# Mutating a nanobody against a Flavobacterium Hpt domain protein

Target sequence: MEEPNFTYLNSLTAGDKAFEEKILKIIITEFPEEKNLYLNNIILNKLDQAANNVHKIKHKISLLGLEQSYGLASQHELNLINDNSILHEDFTEILNTINRFLKEL

Starting nanobody: EVQLVESGGGLVEAGGSLRLSCVASGLTLSDYVLAWFRQVPGQEREFVSHINRSGGSTYYADSVKGRFTISRDNAKNAMYLQMNELKPDDTAVYYCAALRLRSASDNGDQPNLFWGQGTQVTVSS

This is the structural model for those sequences.
């Protein structure tokens, strides 16, 4: 099972812990709102808007080192643009994994 | 005919609890992703909680997390919202929603989204 981690974030910041923590704080602050916007839009069947939400969330997925989840999110975004929401539940499992990880920090 | 019927609303003092039910007829809820929304007059509907078809994954708005619990009972064709530690800010009409996920093979002939009529929850201070 793929787990969130800081490998990519550490590489991106060149080992600068203060910078890493600043980026992480942004993720902690923005992710809950982005998740809620996504859930609102998908349930209301606003699939183009939901795709925009996935687009923003997938970059945080990448920052948390979730390469396989980033691939799934990218496919889900494409599917939503094409009026297809079949990956919604798989995507929400990614959101749940991130939410649990962020709560434990 | 498809109907989603909410019940269990009412007047309660702050700190109290209510349990909302949503019972469906004309559709099988186990095929649907389910959600609760709420609405204060003059505002857009606000997401409250969501539960996947399996019932294993649940999601909550930050404002209700830790106080509300969504569940489903497929045998009774029903969904529930247990609301604890209620606050005046929770006052709203609560709606259940059932969403059928689209696949690439769907024609789009059937409605994907059904709403209930709503039930009033009023929390007094």
């Amino acid at each position: 099972m793929e787990e969130p981690n800081f490998t990519y974030l550490n590489s991106l910041t060149a080992g600068d812990k203060a910078f890493e923590e600043k980026i992480l704080k942004i993720i902690i602050t923005e992710f809950p709102e982005e998740k809620n916007l996504y859930l609102n839009n998908i349930i209301l069947n606003k699939l183009d808007q939901a795709a925009n939400n996935v687009h923003k969330i997938k970059h945080k997925i990448s920052l948390l080192g979730l390469e396989q989840s980033y691939g799934l999110a990218s496919q889900h975004e494409l599917n939503l643009i094409n009026d297809n929401s079949i990956l919604h539940e798989d995507f929400t499992e990614i959101l749940n994994t991130i939410n649990r990880f962020l709560k434990e920090l | 005919e498809v109907q989603l019927v909410e019940s269990g609303g009412g007047l309660v003092e702050a700190g109290g609890s209510l349990r909302l039910s949503c019972v469906a007829s004309g559709l099988t809820l186990s095929d649907y992703v389910l959600a609760w929304f709420r609405q204060v007059p003059g505002q857009e509907r606000e997401f409250v909680s969501h539960i996947n078809r399996s019932g294993g994954s649940t999601y909550y708005a930050d404002s209700v997390k830790g106080r509300f619990t969504i569940s489903r009972d497929n045998a009774k064709n029903a969904m529930y919202l247990q609301m604890n530690e209620l606050k005046p800010d929770d006052t709203a009409v609560y709606y259940c929603a059932a969403l059928r996920l689209r696949s690439a093979s769907d024609n789009g002939d059937q409605p994907n989204l059904f709403w209930g009529q709503g039930t009033q929850v009023t929390v007094s201070s």

The target is an Hpt domain-containing protein from Flavobacterium. Its site includes a helical hydrophobic patch (Leu39, Ile43, Leu44), a more polar helical face (His88, Glu89, Thr92, Glu93, Asn96) and a loop from Asp83 to Ile86. The nanobody meets it with all three complementarity-determining regions (CDRs) and several aromatic framework residues. Numbering runs sequentially along each chain, without an antibody scheme.

All structures and outcomes here come from computation, not from laboratory measurement. Each candidate is made from, and compared with, the best design so far, called the baseline.

## Arg102 to Tyr

Arg102 in CDR3 forms a salt bridge with target Asp83, while its backbone hydrogen-bonds to target Ser85 and Ile86. Tyrosine is predicted to weaken binding greatly, and the complex cannot be modelled reliably. Arginine's charge or flexible reach may suit this loop better than a ring does.

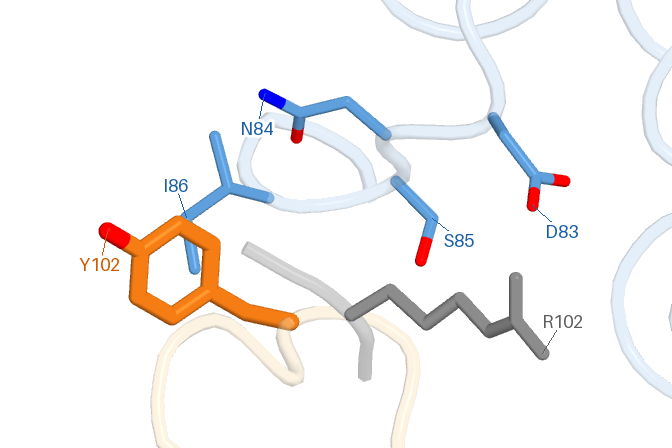
Arg102 to Tyr, overlaid on the baseline pose, with the old side chain gray, the new one orange and target residues Asp83 to Ile86 blue. The close-ups each come from a single predicted structure, whose polar contacts are dashed; a bond that most other predictions lack is treated as absent in the text.

## Ser57 to Tyr, Leu99 to Ile and Ser103 to Gly

Binder Ser57 hydrogen-bonds to target Glu93, Leu99 rests against target Ile43, and Ser103 grazes target Asn84 and Ile86. The three mutations are expected to reduce affinity sharply. No dependable pose emerges, and the loss cannot be assigned to any one of them.

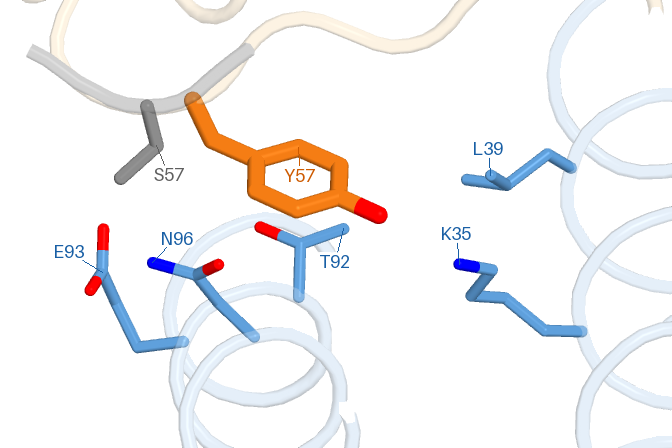
Ser57 to Tyr, with target Thr92, Glu93 and Asn96.

## Arg102 to Met

Methionine replaces the arginine that contacts target Asp83, Ser85 and Ile86. This candidate is far inferior by the score, and its placement is uncertain. Methionine is long and flexible but neutral, which suggests that reach alone cannot substitute for arginine's charged tip.

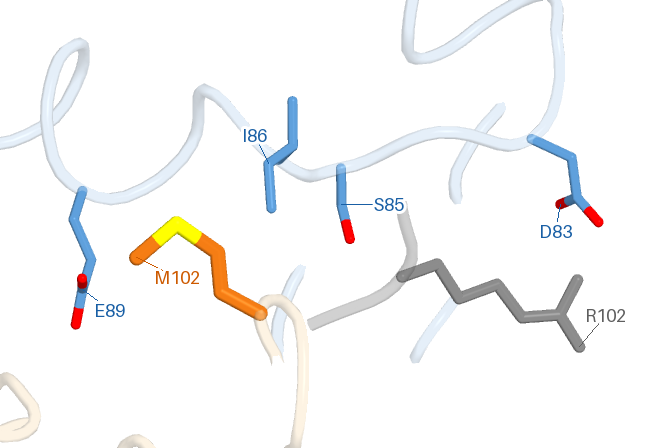
Arg102 to Met, overlaid on the baseline pose, with target Asp83, Ser85 and Ile86.

## Val33 to Asn

Val33 in CDR1 lies against target Glu89. Asparagine is predicted to be damaging. With no trustworthy pose to inspect, one possible reason is that a polar amide fits this space less well than a compact hydrophobic group.

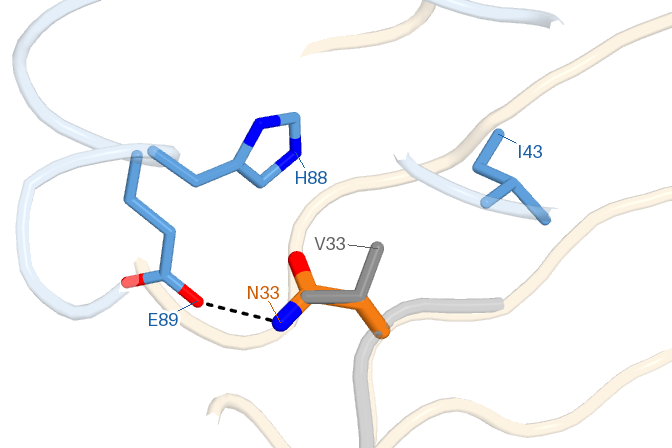
Val33 to Asn, with target Ile43, His88 and Glu89.

## Asn52 to Gly, Ser103 to Gly and Ala104 to Pro

Asn52 in CDR2 sits against target Glu89, while binder Ser103 and Ala104 skim the target loop around Asn84. The combination is predicted to be tolerated, with no clear gain, so the baseline stays. Gly52 now only brushes the glutamate, and the other two contacts remain light. The Asn52 side chain appears dispensable, unless the accompanying mutations compensate.

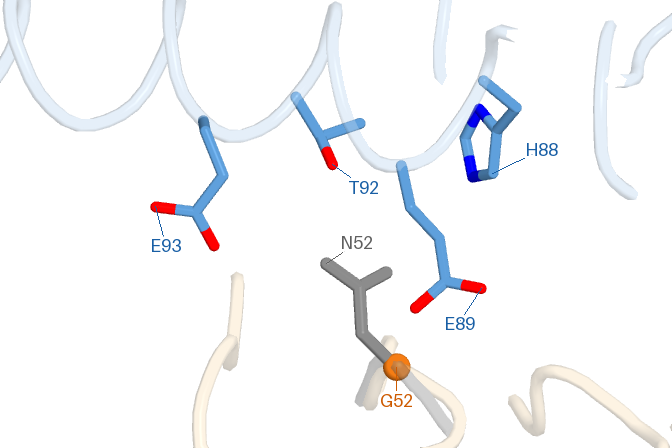
Asn52 to Gly, with target Glu89 and Thr92.

## Leu99 to Glu

Leu99 in CDR3 makes hydrophobic contact with target Ile43. With glutamate here, the nanobody is predicted to bind far more weakly and has no well-defined pose. Burying a charge against isoleucine is probably costly.

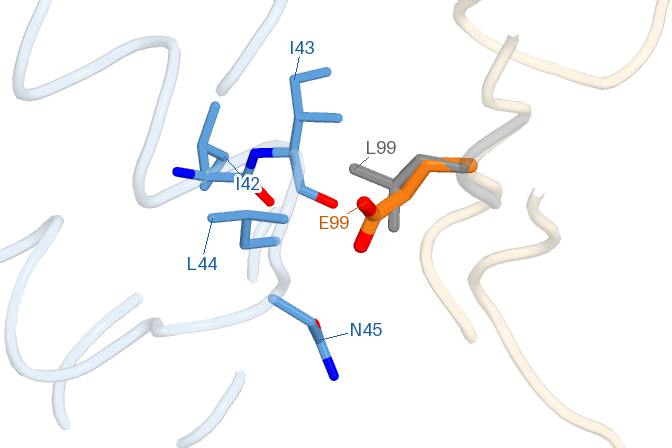
Leu99 to Glu, overlaid on the baseline pose, with target Ile42 to Asn45.

## Gly108 to Pro

Gly108 in CDR3 makes no consistent contact with the target. Proline is expected to enhance affinity, and this candidate becomes the baseline. Pro108 has no regular partner either, but framework Phe47 gains contact with target Asn40. Proline restricts the backbone, so it may hold CDR3 in a shape suited to binding.

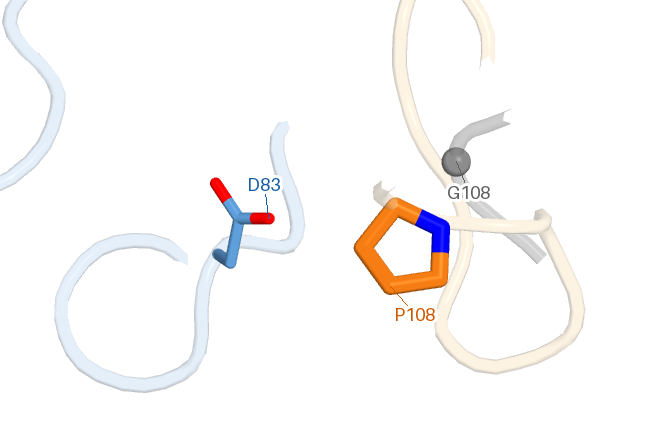
Gly108 to Pro, with target Asp83.

## Pro108 to Asn

Asparagine replaces the new proline, which lacks a lasting target contact. The result is inferior by the score, so Pro108 stays. Asn108 also finds no steady partner, consistent with this position acting through loop stiffness.

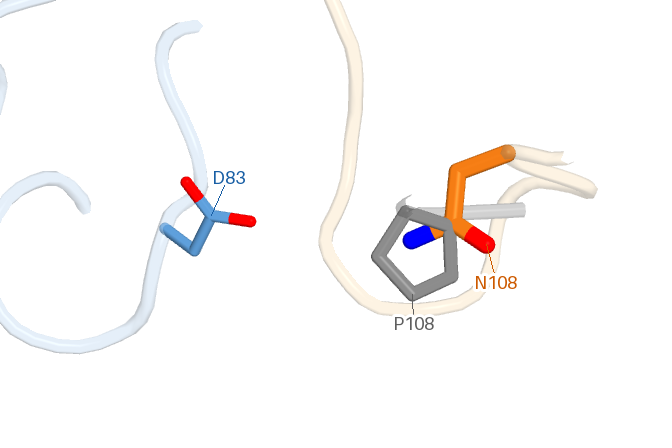
Pro108 to Asn, with target Asp83.

## Asn52 to Ser, Ser103 to Leu and Leu113 to Val

In this baseline, binder Asn52 touches target Glu89 and hydrogen-bonds to target Thr92. Ser103 grazes target Asn84, and Leu113 leans on target Leu44. The set is predicted to be severely damaging, leaving the binding geometry unresolved. Valine may be too short to reach Leu44, although either of the other mutations could be responsible.

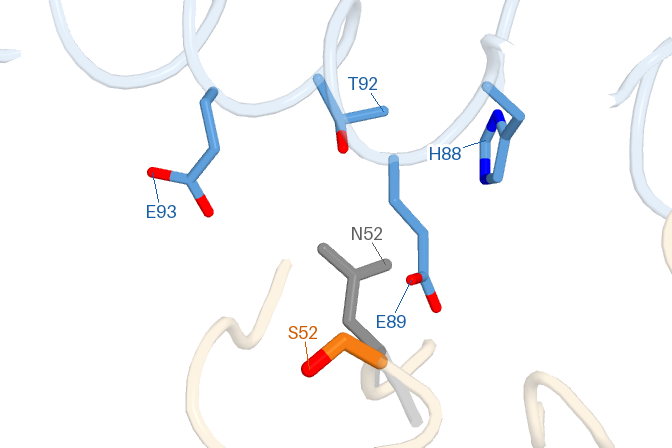
Asn52 to Ser, with target Glu89 and Thr92.

## Ser57 to Asn

Ser57 in CDR2 hydrogen-bonds to target Glu93. Asparagine leaves predicted affinity essentially unchanged and is not carried forward. It bonds to both Glu93 and Asn96 of the target, but an added surface hydrogen bond may merely replace one made with water.

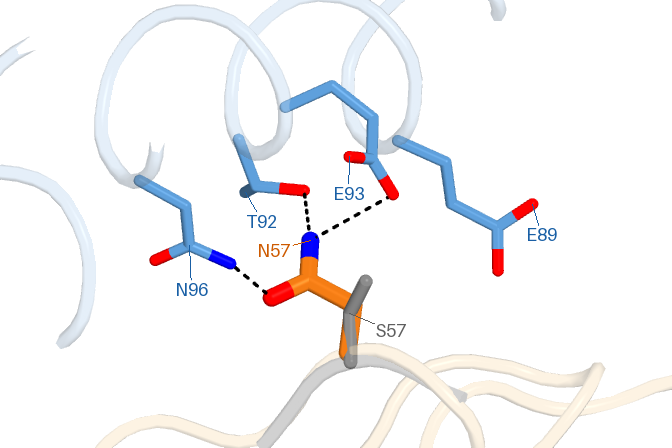
Ser57 to Asn, with target Glu93 and Asn96.

## Leu99 to Arg, Ala104 to Leu and Asn112 to Arg

In CDR3, Leu99 contacts target Ile43, Ala104 brushes target Asn84, and Asn112 hydrogen-bonds to target Asn45. Together the mutations are predicted to weaken binding.

New contacts form nonetheless. Arg99 lies against target Ile43 and Asn45, with hydrogen bonds to Asn45, Ser85 and the Ile42 backbone. Leu104 settles against target Asn84, and Arg112 forms a salt bridge with target Asp83. However, binder Arg102 loses a backbone hydrogen bond to target Ser85. That disturbance, or the cost of stripping water from the arginines, may outweigh the gains.

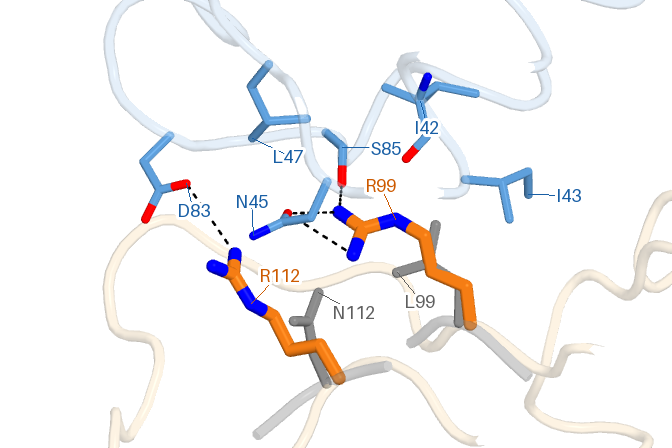
Leu99 to Arg and Asn112 to Arg, with target Ile43, Asn45, Asp83 and Ser85.

## Leu101 to Ala

Leu101 in CDR3 nestles against target Ser85, His88 and Glu89. Alanine is expected to reduce affinity greatly, and no convincing complex results. A methyl group probably leaves a gap where the target's loop meets its helix.

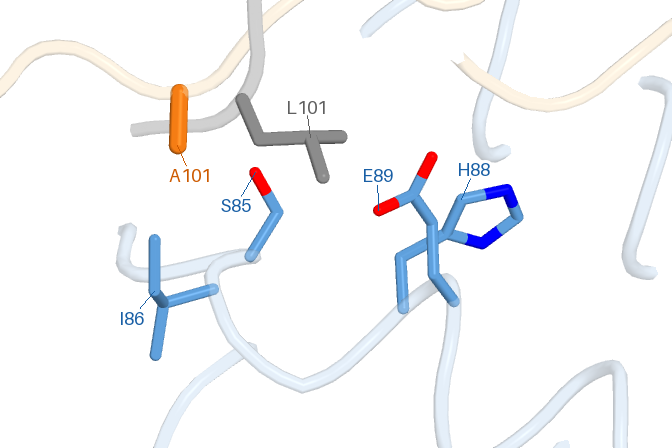
Leu101 to Ala, overlaid on the baseline pose, with target Ser85, His88 and Glu89.

## Arg53 to Pro, Asn112 to Tyr and Leu113 to Ile

Arg53 in CDR2 engages target Glu89 through packing, a salt bridge and a backbone hydrogen bond. Binder Asn112 and Leu113 contact target Asn45 and Leu44, respectively. The candidate is far inferior by the score and cannot be positioned with confidence. Proline lacks both a charge and a backbone NH, making it a plausible cause, though its effect is not isolated.

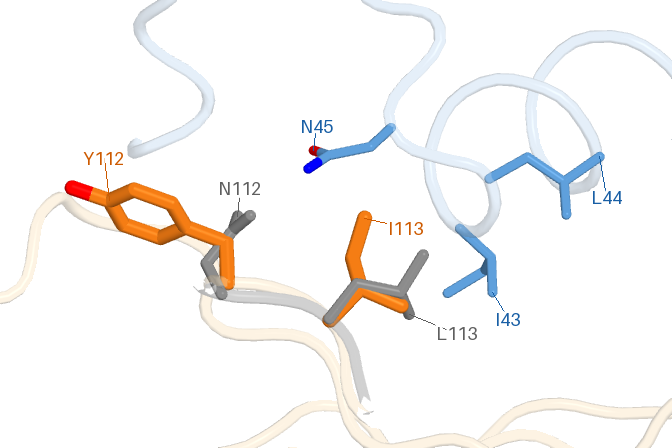
Asn112 to Tyr and Leu113 to Ile, overlaid on the baseline pose, with target Leu44 and Asn45.

## Tyr59 to Phe

Tyr59 in CDR2 lies across target Leu39, Thr92 and Asn96 and hydrogen-bonds to the latter two. Removing its hydroxyl is predicted to strengthen binding, and Phe59 joins Pro108 in the baseline.

The ring keeps its packing without the hydrogen bonds, so the hydroxyl may not have repaid the cost of its burial. Binder Arg102 also loses its salt bridge to target Asp83, suggesting that this pairing is not essential.

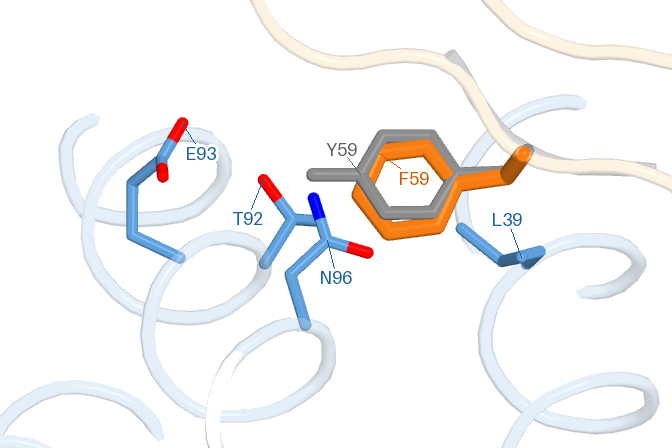
Tyr59 to Phe, with target Leu39, Thr92 and Asn96.

## Asp31 to Asn

Asp31 in CDR1 has no persistent target contact. Asparagine is predicted to be neutral in effect, and the baseline is retained. Asn31 likewise stays clear of the target, so the charge here seems to matter little.

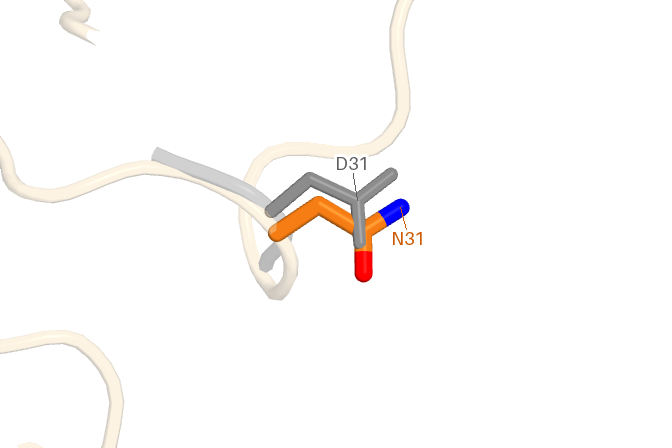
Asp31 to Asn, with no target residue near enough to draw.

## Leu99 to Gln, Asn112 to Leu and Leu113 to Tyr

Binder Leu99 and Leu113 cover target Ile43 and Leu44, while Asn112 hydrogen-bonds to target Asn45. This candidate is predicted to bind much more weakly.

All of those contacts disappear. Gln99 bonds to the backbone of target Ile42, Leu112 has no stable partner, and Tyr113 shifts onto target Asn45. Binder Arg102 gains packing against target Asp83. Uncovering the hydrophobic patch probably contributes to the loss, though the individual effects cannot be separated.

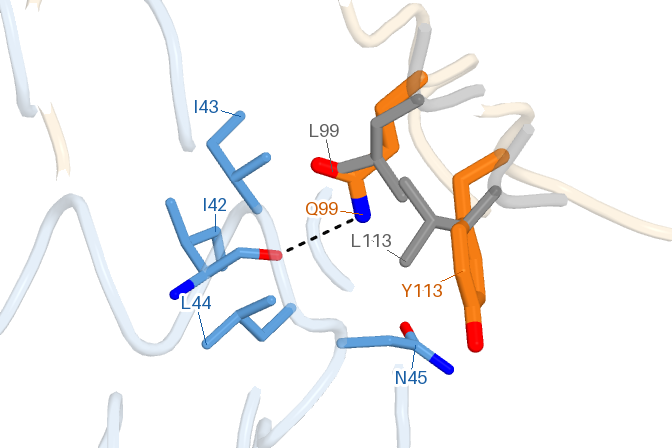
Leu113 to Tyr and Leu99 to Gln, with target Ile42 to Asn45.

## Arg102 to Gln

Binder Arg102 now holds target Ser85 and Ile86 through backbone hydrogen bonds. Glutamine is predicted to be highly damaging and yields no reliable pose. The contacts do not explain this, since glutamine could make the same backbone bonds. Arginine may support the shape of CDR3 or attract the acidic surface from a distance.

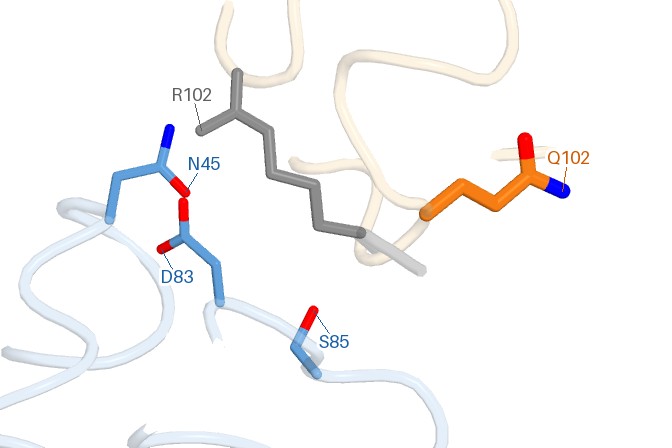
Arg102 to Gln, overlaid on the baseline pose, with target Asn45, Asp83 and Ser85.

## Asn112 to Glu

Asn112 in CDR3 hydrogen-bonds to target Asn45. Glutamate is expected to reduce affinity steeply, and the arrangement of the complex becomes uncertain. Its extra length or negative charge may be unsuitable where a short, neutral amide fits.

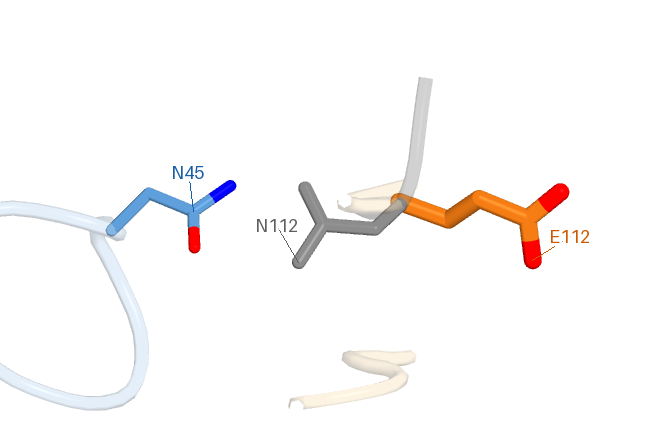
Asn112 to Glu, overlaid on the baseline pose, with target Asn45.

## Leu29 to Phe, Ser103 to Gly and Gln110 to Lys

Leu29 in CDR1 and Gln110 in CDR3 make no sustained target contact, and binder Ser103 only skims target Asp83 and Asn84. The combination is predicted to be advantageous and becomes the baseline.

Phe29 and Lys110 acquire no steady partners, while Gly103 lightly touches target Asn84 and Ile86. These contacts do not account for the gain. Loop shape or overall charge may contribute, but no single mutation can be credited.

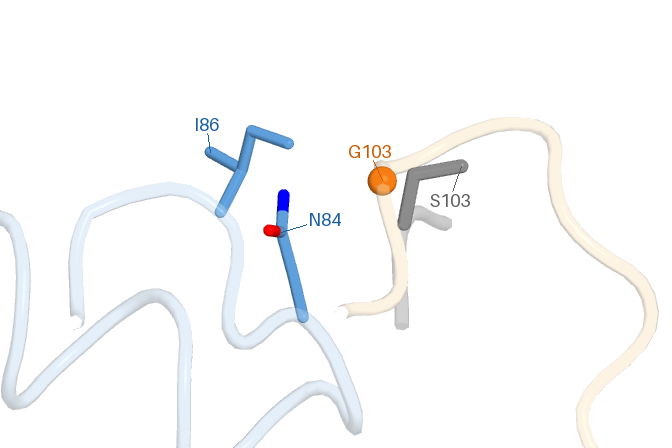
Ser103 to Gly, with target Asn84 and Ile86.

## The resulting design

The best design overall is: EVQLVESGGGLVEAGGSLRLSCVASGLTFSDYVLAWFRQVPGQEREFVSHINRSGGSTFYADSVKGRFTISRDNAKNAMYLQMNELKPDDTAVYYCAALRLRGASDNPDKPNLFWGQGTQVTVSS

It carries Leu29 to Phe, Tyr59 to Phe, Ser103 to Gly, Gly108 to Pro and Gln110 to Lys. It is predicted to bind far more tightly than the starting nanobody, and its interface is modelled with confidence.

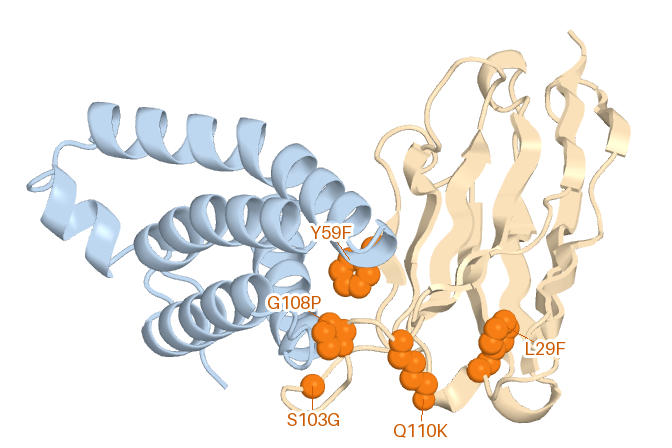
The final complex, with the target pale blue, the binder pale orange and side chains that differ from the start as orange spheres.

## What this target wants from a binder

The predictions favor nonpolar cover for target Leu39, Ile43 and Leu44, supplied by binder Ala35, Phe37, Phe47, Phe59, Leu99, Leu113 and Trp115. At binder position 59, phenylalanine is preferred to tyrosine. Around target His88 and Glu89, they favor a compact hydrophobic residue at binder position 33 and leucine's bulk at 101. Binder His50 and Arg53 provide polar partners there, although neither is tested alone.

In CDR3, the predictions favor arginine at 102 beside the target loop, a short neutral amide at 112 facing target Asn45, and proline at 108, probably for stiffness. Binder positions 31 and 57 tolerate asparagine.

They disfavor glutamate at binder position 99 or 112, asparagine at 33, truncation of Leu101 and every tested replacement of Arg102. Combinations that trade hydrophobic side chains for extra polar contacts also fare poorly in the models.